# Swapping residues in a nanobody against a cupin domain-containing protein

The target is a bacterial cupin domain-containing protein.

Target sequence: MIIDFKKMEATTVPNFKGGEGEYVVKTYLDEQNRIMQGLLPPGASIGMHMHEKNSETYYIISGTGHVVMDDGTEEDFTVGEMHYCPMGHGHTLINRTDSDLVFLGIVSEHHD

Starting nanobody, numbered sequentially along the chain: QVQLQESGGGLVQAGGSLRLSCTTSGFTLGTIADSWFRQAPGEEREFVGAIFWDFDVTDYADSVKGRFTISRDNAKNTFYLQMNSLKTEDTAVYYCAKKAQVREDYSVYSKTYWGQGTQVTVSS

Backbone model:
Amino acid sequence: MIIDFKKMEATTVPNFKGGEGEYVVKTYLDEQNRIMQGLLPPGASIGMHMHEKNSETYYIISGTGHVVMDDGTEEDFTVGEMHYCPMGHGHTLINRTDSDLVFLGIVSEHHD
Amino acid sequence: QVQLQESGGGLVQAGGSLRLSCTTSGFTLGTIADSWFRQAPGEEREFVGAIFWDFDVTDYADSVKGRFTISRDNAKNTFYLQMNSLKTEDTAVYYCAKKAQVREDYSVYSKTYWGQGTQVTVSS
Repeated sequence: MIIDFKKMEATTVPNFKGGEGEYVVKTYLDEQNRIMQGLLPPGASIGMHMHEKNSETYYIISGTGHVVMDDGTEEDFTVGEMHYCPMGHGHTLINRTDSDLVFLGIVSEHHD
Repeated sequence: QVQLQESGGGLVQAGGSLRLSCTTSGFTLGTIADSWFRQAPGEEREFVGAIFWDFDVTDYADSVKGRFTISRDNAKNTFYLQMNSLKTEDTAVYYCAKKAQVREDYSVYSKTYWGQGTQVTVSS
């Protein structure tokens, strides 16, 4: 199966998870995974949110992302790097640059 | 073949309430979003509210927050717009929309499907 983001209509979500600006996203969803191609314009962010029964990864396609974790740890990551938020933790994704941040996002569901 | 059909539109006095329904059929893959839009004469179609199933988030346009509520009945393949404290400015044709996953051969993508619209008229 091929997920074809080029044929998807994007969803624009303002202030996603209490973040800044608009999050532009294309999503494939099933019972095990939420697989996304996301875009954060300059200054936009996905706000702090917890992953209680799943985990999330962001792989950078273009730009540089900034993450603040629920424990206050901060990190930058760029093209070819992946941020991993394990189950039981929370995180952000922030574009504090003047270029679009484009990334692949995967939320994996963890069943008991 | 997929279909969306709105119902429940009509004439209501300002301050009143109305519930719109969107009954859907023919969708075989999962849903990304269930949405309501509206269009007044001479204006562009505007967003009213949506359930974004990919994020478990419900969001509304500022002009309707606190007055309108979206809900869903999966057993009936129907989602709703409950409109309370209606104003004359809410007069419009209301459209339901579903962004649904579709499959062509080995590829999956998503597409938005629209209802035909239902008139809501709020009189003073």

All structures and binding outcomes here are computed rather than measured, so they may be mistaken.

## Trial 1: I32T + K99H

The binder's Ile32, in CDR1, rests on target Thr27. Its Lys99, in CDR3, hydrogen-bonds to target Thr11 and the backbone of Glu9 and Ala10. The pair ranks far worse than the starting design. No reliable pose emerges, but histidine may lack lysine's reach toward those partners.

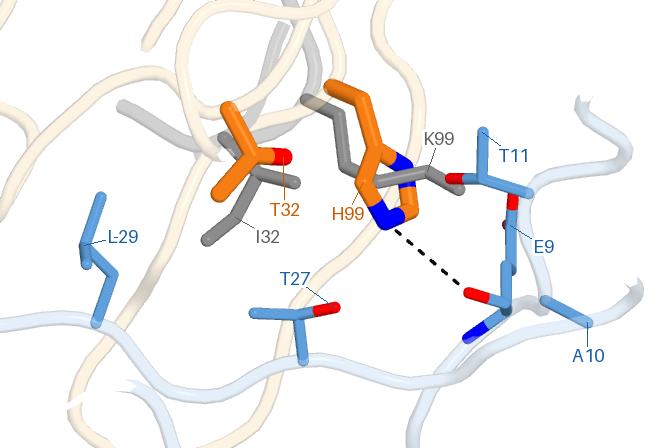
K99H and I32T near target Glu9, Ala10, Thr11, Thr27 and Leu29, with old side chains gray, new ones orange and target residues blue. Dashes in these pictures mark polar contacts in a single prediction; the description keeps to bonds found in a majority of the models.

## Trial 2: D54F + S110T

In CDR2, Asp54 hydrogen-bonds to target Thr27 and, through its backbone, to Arg34. CDR3's Ser110 only grazes target Lys7, Met8 and Glu9. These swaps are predicted to impair binding severely. Phenylalanine cannot replace a side-chain hydrogen bond, though the pose is too uncertain to blame either swap.

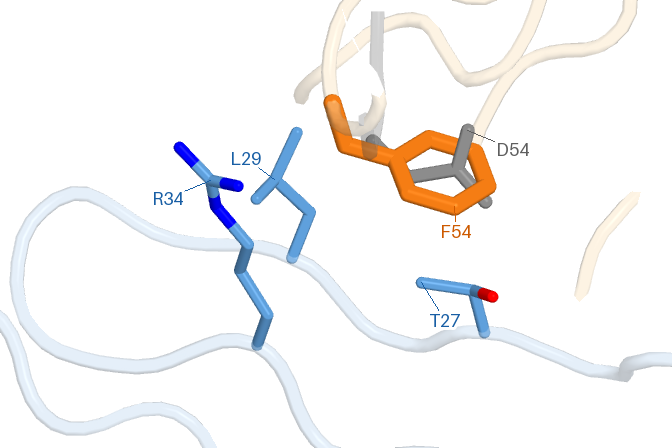
D54F beside target Thr27, Leu29 and Arg34.

## Trial 3: I32H + Y106L

Binder Ile32 leans on target Thr27, while Tyr106 in CDR3 pairs backbone to backbone with target Ile2. The variant ranks far worse. Leu106 keeps the pairing and His32 bonds to the Thr27 backbone, but binder Asp54 loses its Thr27 bond and binder Phe55 leaves target Tyr23 and Arg34. Histidine may be unsettling the neighboring CDR2.

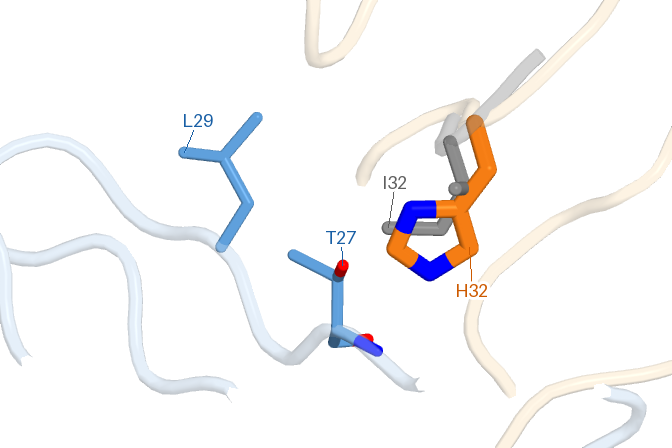
I32H beside target Thr27 and Leu29.

## Trial 4: K99Q + Y106D

This trial replaces binder Lys99, bonded to target Glu9, Ala10 and Thr11, and binder Tyr106, paired with target Ile2. It is predicted to bind worse. Asp106 preserves the backbone pairing, whereas Gln99 loses the Ala10 bond and the packing against Glu9. Removing a positive charge beside that glutamate plausibly hurts too.

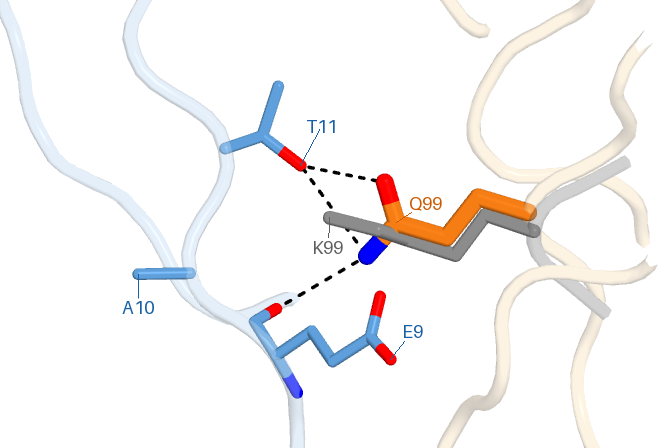
K99Q with target Glu9, Ala10 and Thr11.

## Trial 5: F52N + W53M

In CDR2, Phe52 covers target Thr11 and Trp53 brushes target Leu29. Replacing both ranks worse. Asn52 hardly reaches Thr11, Met53 finds no lasting partner, and binder Phe55 and Lys99 also shed contacts. Losing this much hydrophobic bulk probably loosens the loop's fit.

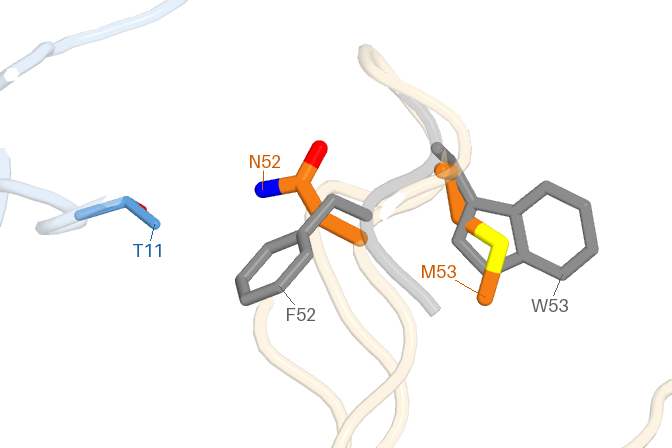
F52N and W53M near target Thr11.

## Trial 6: D54Y + V108M

Binder Asp54 bonds to target Thr27 and Arg34. Val108, in CDR3, sits against target Met1 and Tyr28 and pairs its backbone with Ile2 and Asp4. The combination is predicted to impair binding. Tyr54 gives up Thr27 to lie against target Leu29 and Arg34, while Met108 keeps valine's partners. Either the lost hydrogen bond or methionine's flexibility could be responsible.

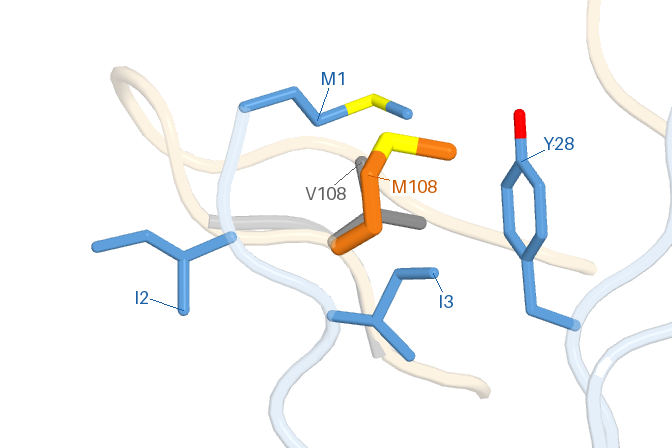
V108M among target Met1, Ile2, Ile3 and Tyr28.

## Trial 7: D59F + S107V

Asp59 in CDR2 skims target Pro14, and Ser107 in CDR3 skims target Ile2. The result ranks better, and both swaps enter the incumbent. Phe59 lies on target Val13 and Pro14, Val107 meets target Asp4, and binder Tyr106 now presses against Ile2. An aromatic ring likely suits the nonpolar Val13 patch better than a carboxylate, and valine may favor CDR3's extended backbone.

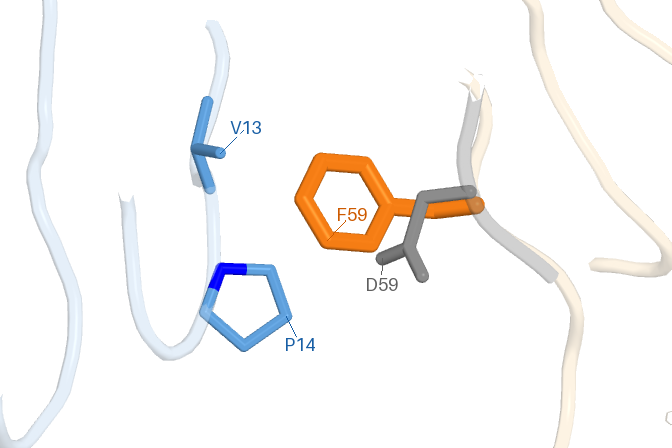
D59F with target Val13 and Pro14.

## Trial 8: D54E + S110E

Glutamate replaces both binder Asp54, bonded to target Thr27 and Arg34, and binder Ser110, at the edge of target Lys7 through Glu9. This design is predicted to bind far worse than the new incumbent. It yields no trustworthy pose, so a poor fit of the longer side chains is only a guess.

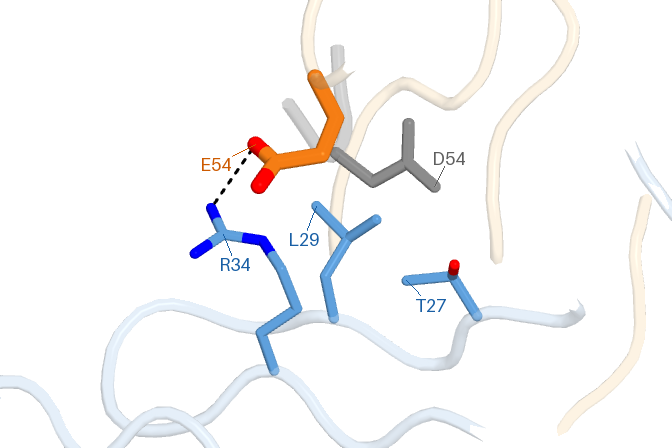
D54E near target Thr27, Leu29 and Arg34.

## Trial 9: Y109D + S110G

CDR3's Tyr109 lies along target Lys7, which the adjacent Ser110 touches lightly. The swaps rank far worse, and the complex cannot be modelled with confidence. Losing the ring may remove useful packing against lysine's aliphatic stem, while glycine could slacken the loop.

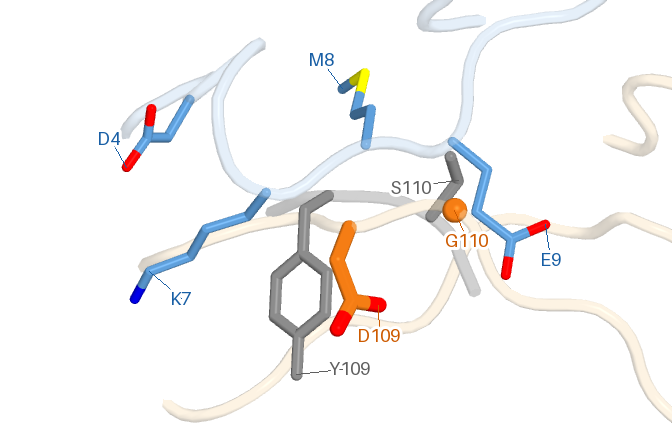
Y109D and S110G near target Asp4, Lys7, Met8 and Glu9.

## Trial 10: Q101Y + Y106K

Gln101 in CDR3 contacts target Tyr28 and bonds to the Leu29 backbone, and binder Tyr106 rests on target Ile2. Changing them is predicted to impair binding greatly. Tyr101 adds contacts with target Met8 and Thr27, but binder Ile32 loses Thr27, and Lys106 retains only its backbone bond. The large ring at 101 may crowd out existing packing.

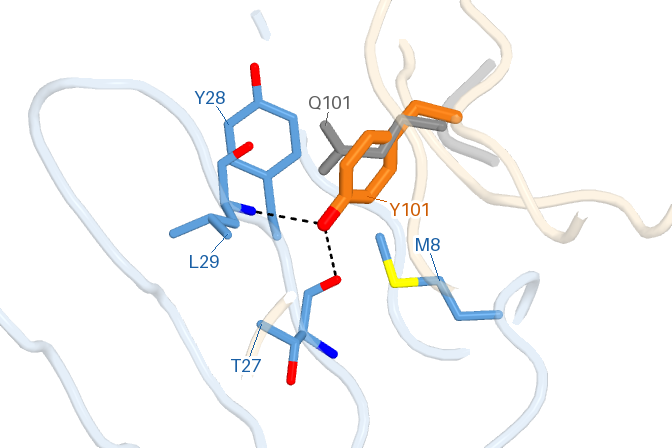
Q101Y among target Met8, Thr27, Tyr28 and Leu29.

## Trial 11: F55G + Y106G

Phe55 in CDR2 nestles among target Val13, Phe16, Tyr23, Val25, Arg34 and Met36, while binder Tyr106 contacts target Ile2. With glycine at both, the design ranks far worse. Gly106 keeps its backbone bond, but Gly55 holds no steady contact, and binder Asp54 lets go of target Thr27 and Arg34. Vacating this largely hydrophobic pocket probably dislodges part of CDR2.

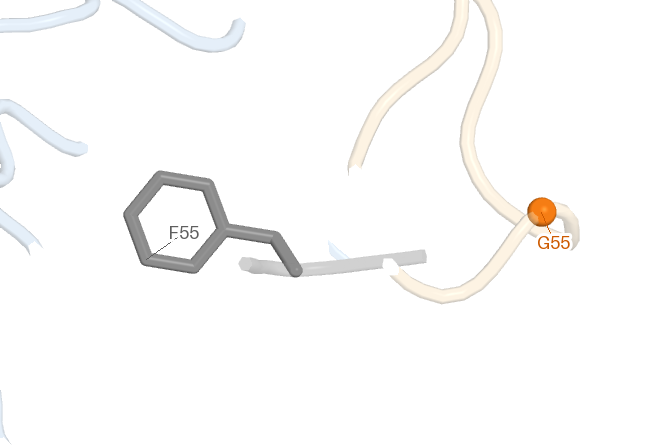
F55G, with the old binder overlaid on the new pose and no target residue close enough to draw.

## Trial 12: Q101E + V108M

Binder Gln101 touches target Tyr28 and Leu29, and binder Val108 touches target Met1 and Tyr28. The pair is predicted to bind worse. Glu101 still bonds to Leu29 but no longer packs against it, and Met108 gains no partners. A charge may be unwelcome on this nonpolar surface, although methionine could also contribute.

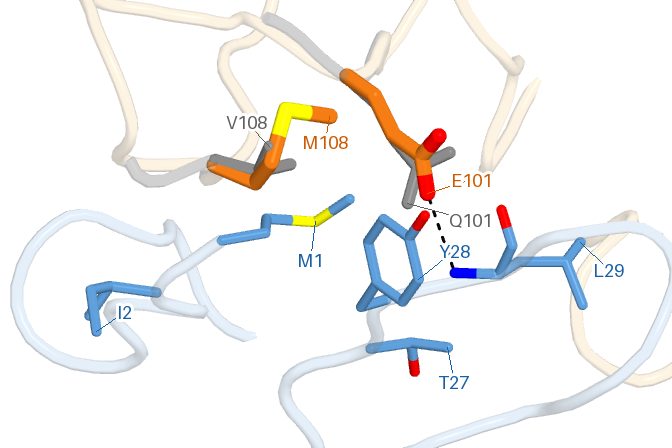
V108M and Q101E with target Met1, Ile2, Thr27, Tyr28 and Leu29.

## Trial 13: T31W + K99V

Thr31 in CDR1 just reaches target Leu29, while binder Lys99 bonds to target Glu9, Ala10 and Thr11. This trial ranks worse. Trp31 remains peripheral, Val99 has no stable contact, and binder Asp54 loses its bonds, though binder Phe52 and Trp53 gain packing. Valine's short, nonpolar side chain cannot reproduce lysine's hydrogen bonds, which is a likely cost.

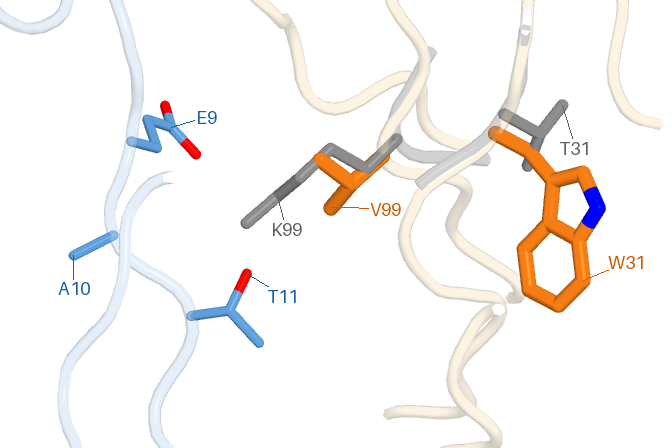
K99V and T31W with target Glu9, Ala10 and Thr11.

## Trial 14: D54G + Y106D

Here the binder gives up Asp54, on target Thr27 and Arg34, and its Tyr106 ring, on target Ile2. Predicted binding is about the same, so the incumbent stays. Gly54 and Asp106 both retain their backbone hydrogen bonds. Those may matter more than the side chains, unless opposing effects cancel.

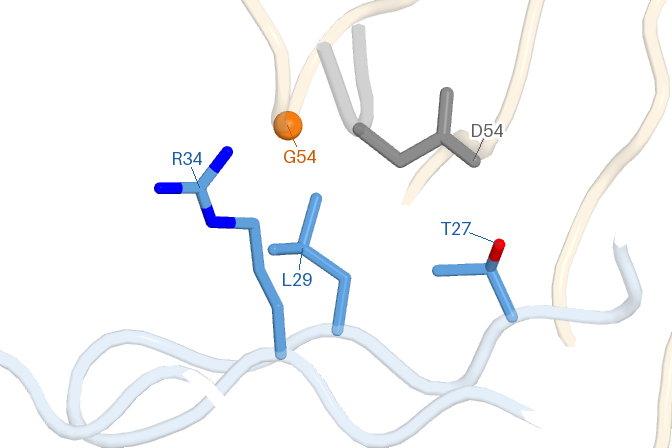
D54G beside target Thr27, Leu29 and Arg34.

## Trial 15: Q101L + S110D

Binder Gln101 lies on target Tyr28 and Leu29, bonding to the latter's backbone, and binder Ser110 grazes target Lys7 through Glu9. The swaps are predicted to improve binding and are carried forward. Leu101 keeps only Tyr28, while Asp110 settles against Met8 and bonds to the Glu9 backbone. The new bond, leucine's nonpolar character, or both may outweigh the losses, which include binder Phe55's contacts with target Tyr23, Val25 and Arg34.

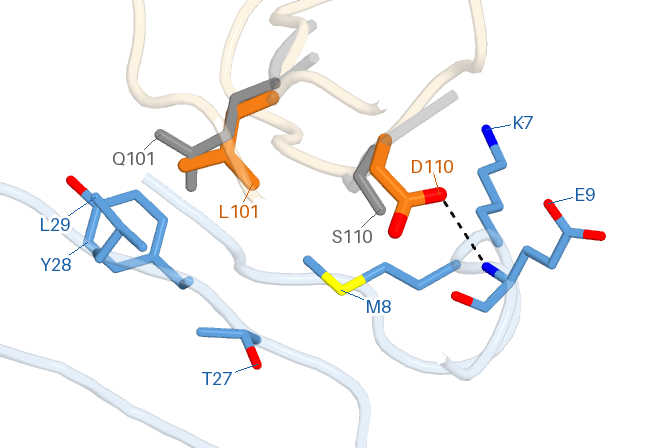
Q101L and S110D with target Lys7 through Glu9 and Thr27 through Leu29.

## Trial 16: F59N + Y106V

Binder Phe59 spans target Val13 and Pro14, and binder Tyr106 leans on target Ile2. The variant ranks worse than the updated incumbent. Val106 preserves the Ile2 contacts and binder Glu104 gains a salt bridge to target Lys7, but Asn59 loses Val13. Reduced hydrophobic coverage at 59 seems the likelier cause.

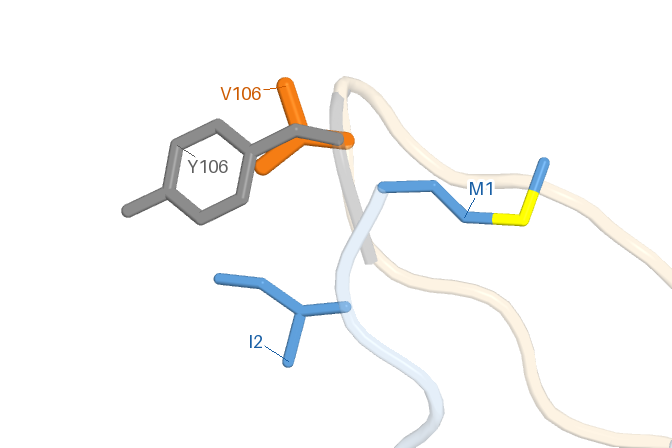
Y106V next to target Met1 and Ile2.

## Trial 17: D54N + V108L

By now binder Asp54 only brushes target Phe16 and Arg34, while binder Val108 still sits on target Met1 and Tyr28. The design is predicted to bind worse. Asn54 stays marginal, and Leu108 keeps valine's contacts and adds target Ile3. The contacts do not explain this result, though β-branched valine may better support strand pairing.

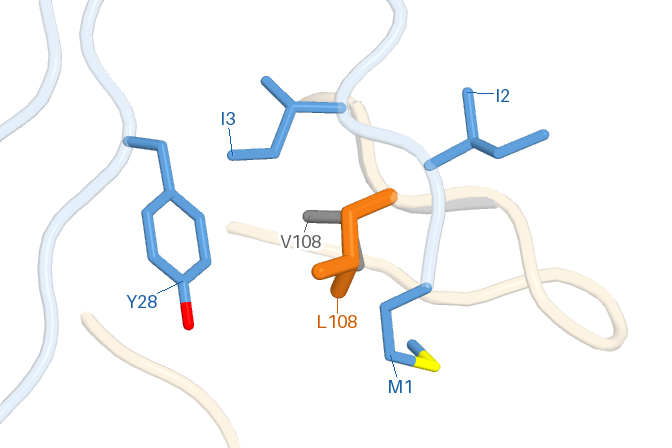
V108L among target Met1, Ile2, Ile3 and Tyr28.

## Trial 18: F52L + Y106D

In the incumbent, Phe52 contacts target Thr11, Val13, Phe16 and Val25, and binder Tyr106 contacts target Ile2. This pair ranks better and is kept. Leu52 retains only Val13, while Asp106 holds the Ile2 backbone bond and rests on target Met1. The thinner packing offers no clear explanation. Aspartate might suit the target's positive amino terminus, but earlier pairs containing Y106D brought no gain.

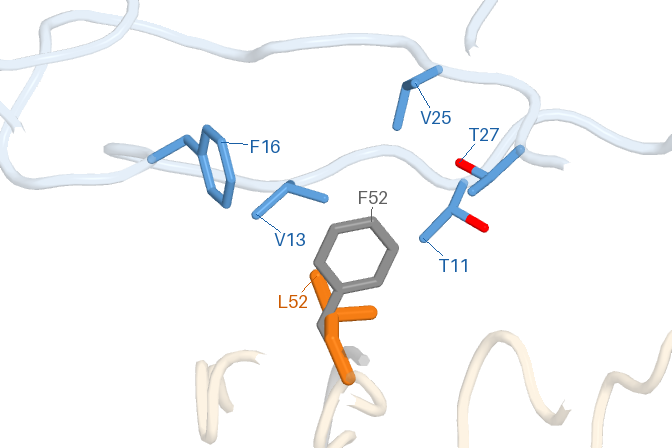
F52L with target Thr11, Val13, Phe16, Val25 and Thr27.

## The final design: F52L + D59F + Q101L + Y106D + S107V + S110D

The best design overall is: QVQLQESGGGLVQAGGSLRLSCTTSGFTLGTIADSWFRQAPGEEREFVGAILWDFDVTFYADSVKGRFTISRDNAKNTFYLQMNSLKTEDTAVYYCAKKALVREDDVVYDKTYWGQGTQVTVSS

It ranks far better than the start, and its interface is modelled with confidence. In that model, binder Asp54 forms a salt bridge with target Arg34, binder Phe55 lies against the same arginine, and binder Val57 meets target Phe16.

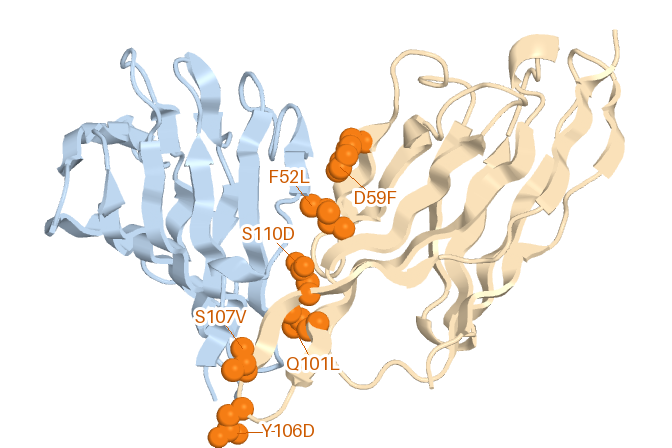
The final complex, with the target pale blue, the binder pale orange and side chains that differ from the start as orange spheres.

## What this target wants

Because every swap came paired, preferences at single positions are inferences. The predictions favor a CDR3 whose backbone at 106 and 108 pairs with target Ile2 and Asp4, with valines at 107 and 108 and aspartate acceptable at 106. They also favor binder Lys99, Tyr109 and Asp110 along target Lys7 through Thr11, supplying a long positive donor, an aromatic face and a short acceptor.

Elsewhere the predictions mostly favor hydrophobic binder side chains: Ile32 and Leu101 against target Thr27 through Leu29, Leu52 and Phe59 around target Val13, and a ring at 55. They argue against shortening or neutralizing Lys99, lengthening Val108, stripping the rings from 55 or 109, putting polar residues at 32, 52 or 59, and placing tyrosine or glutamate at 101.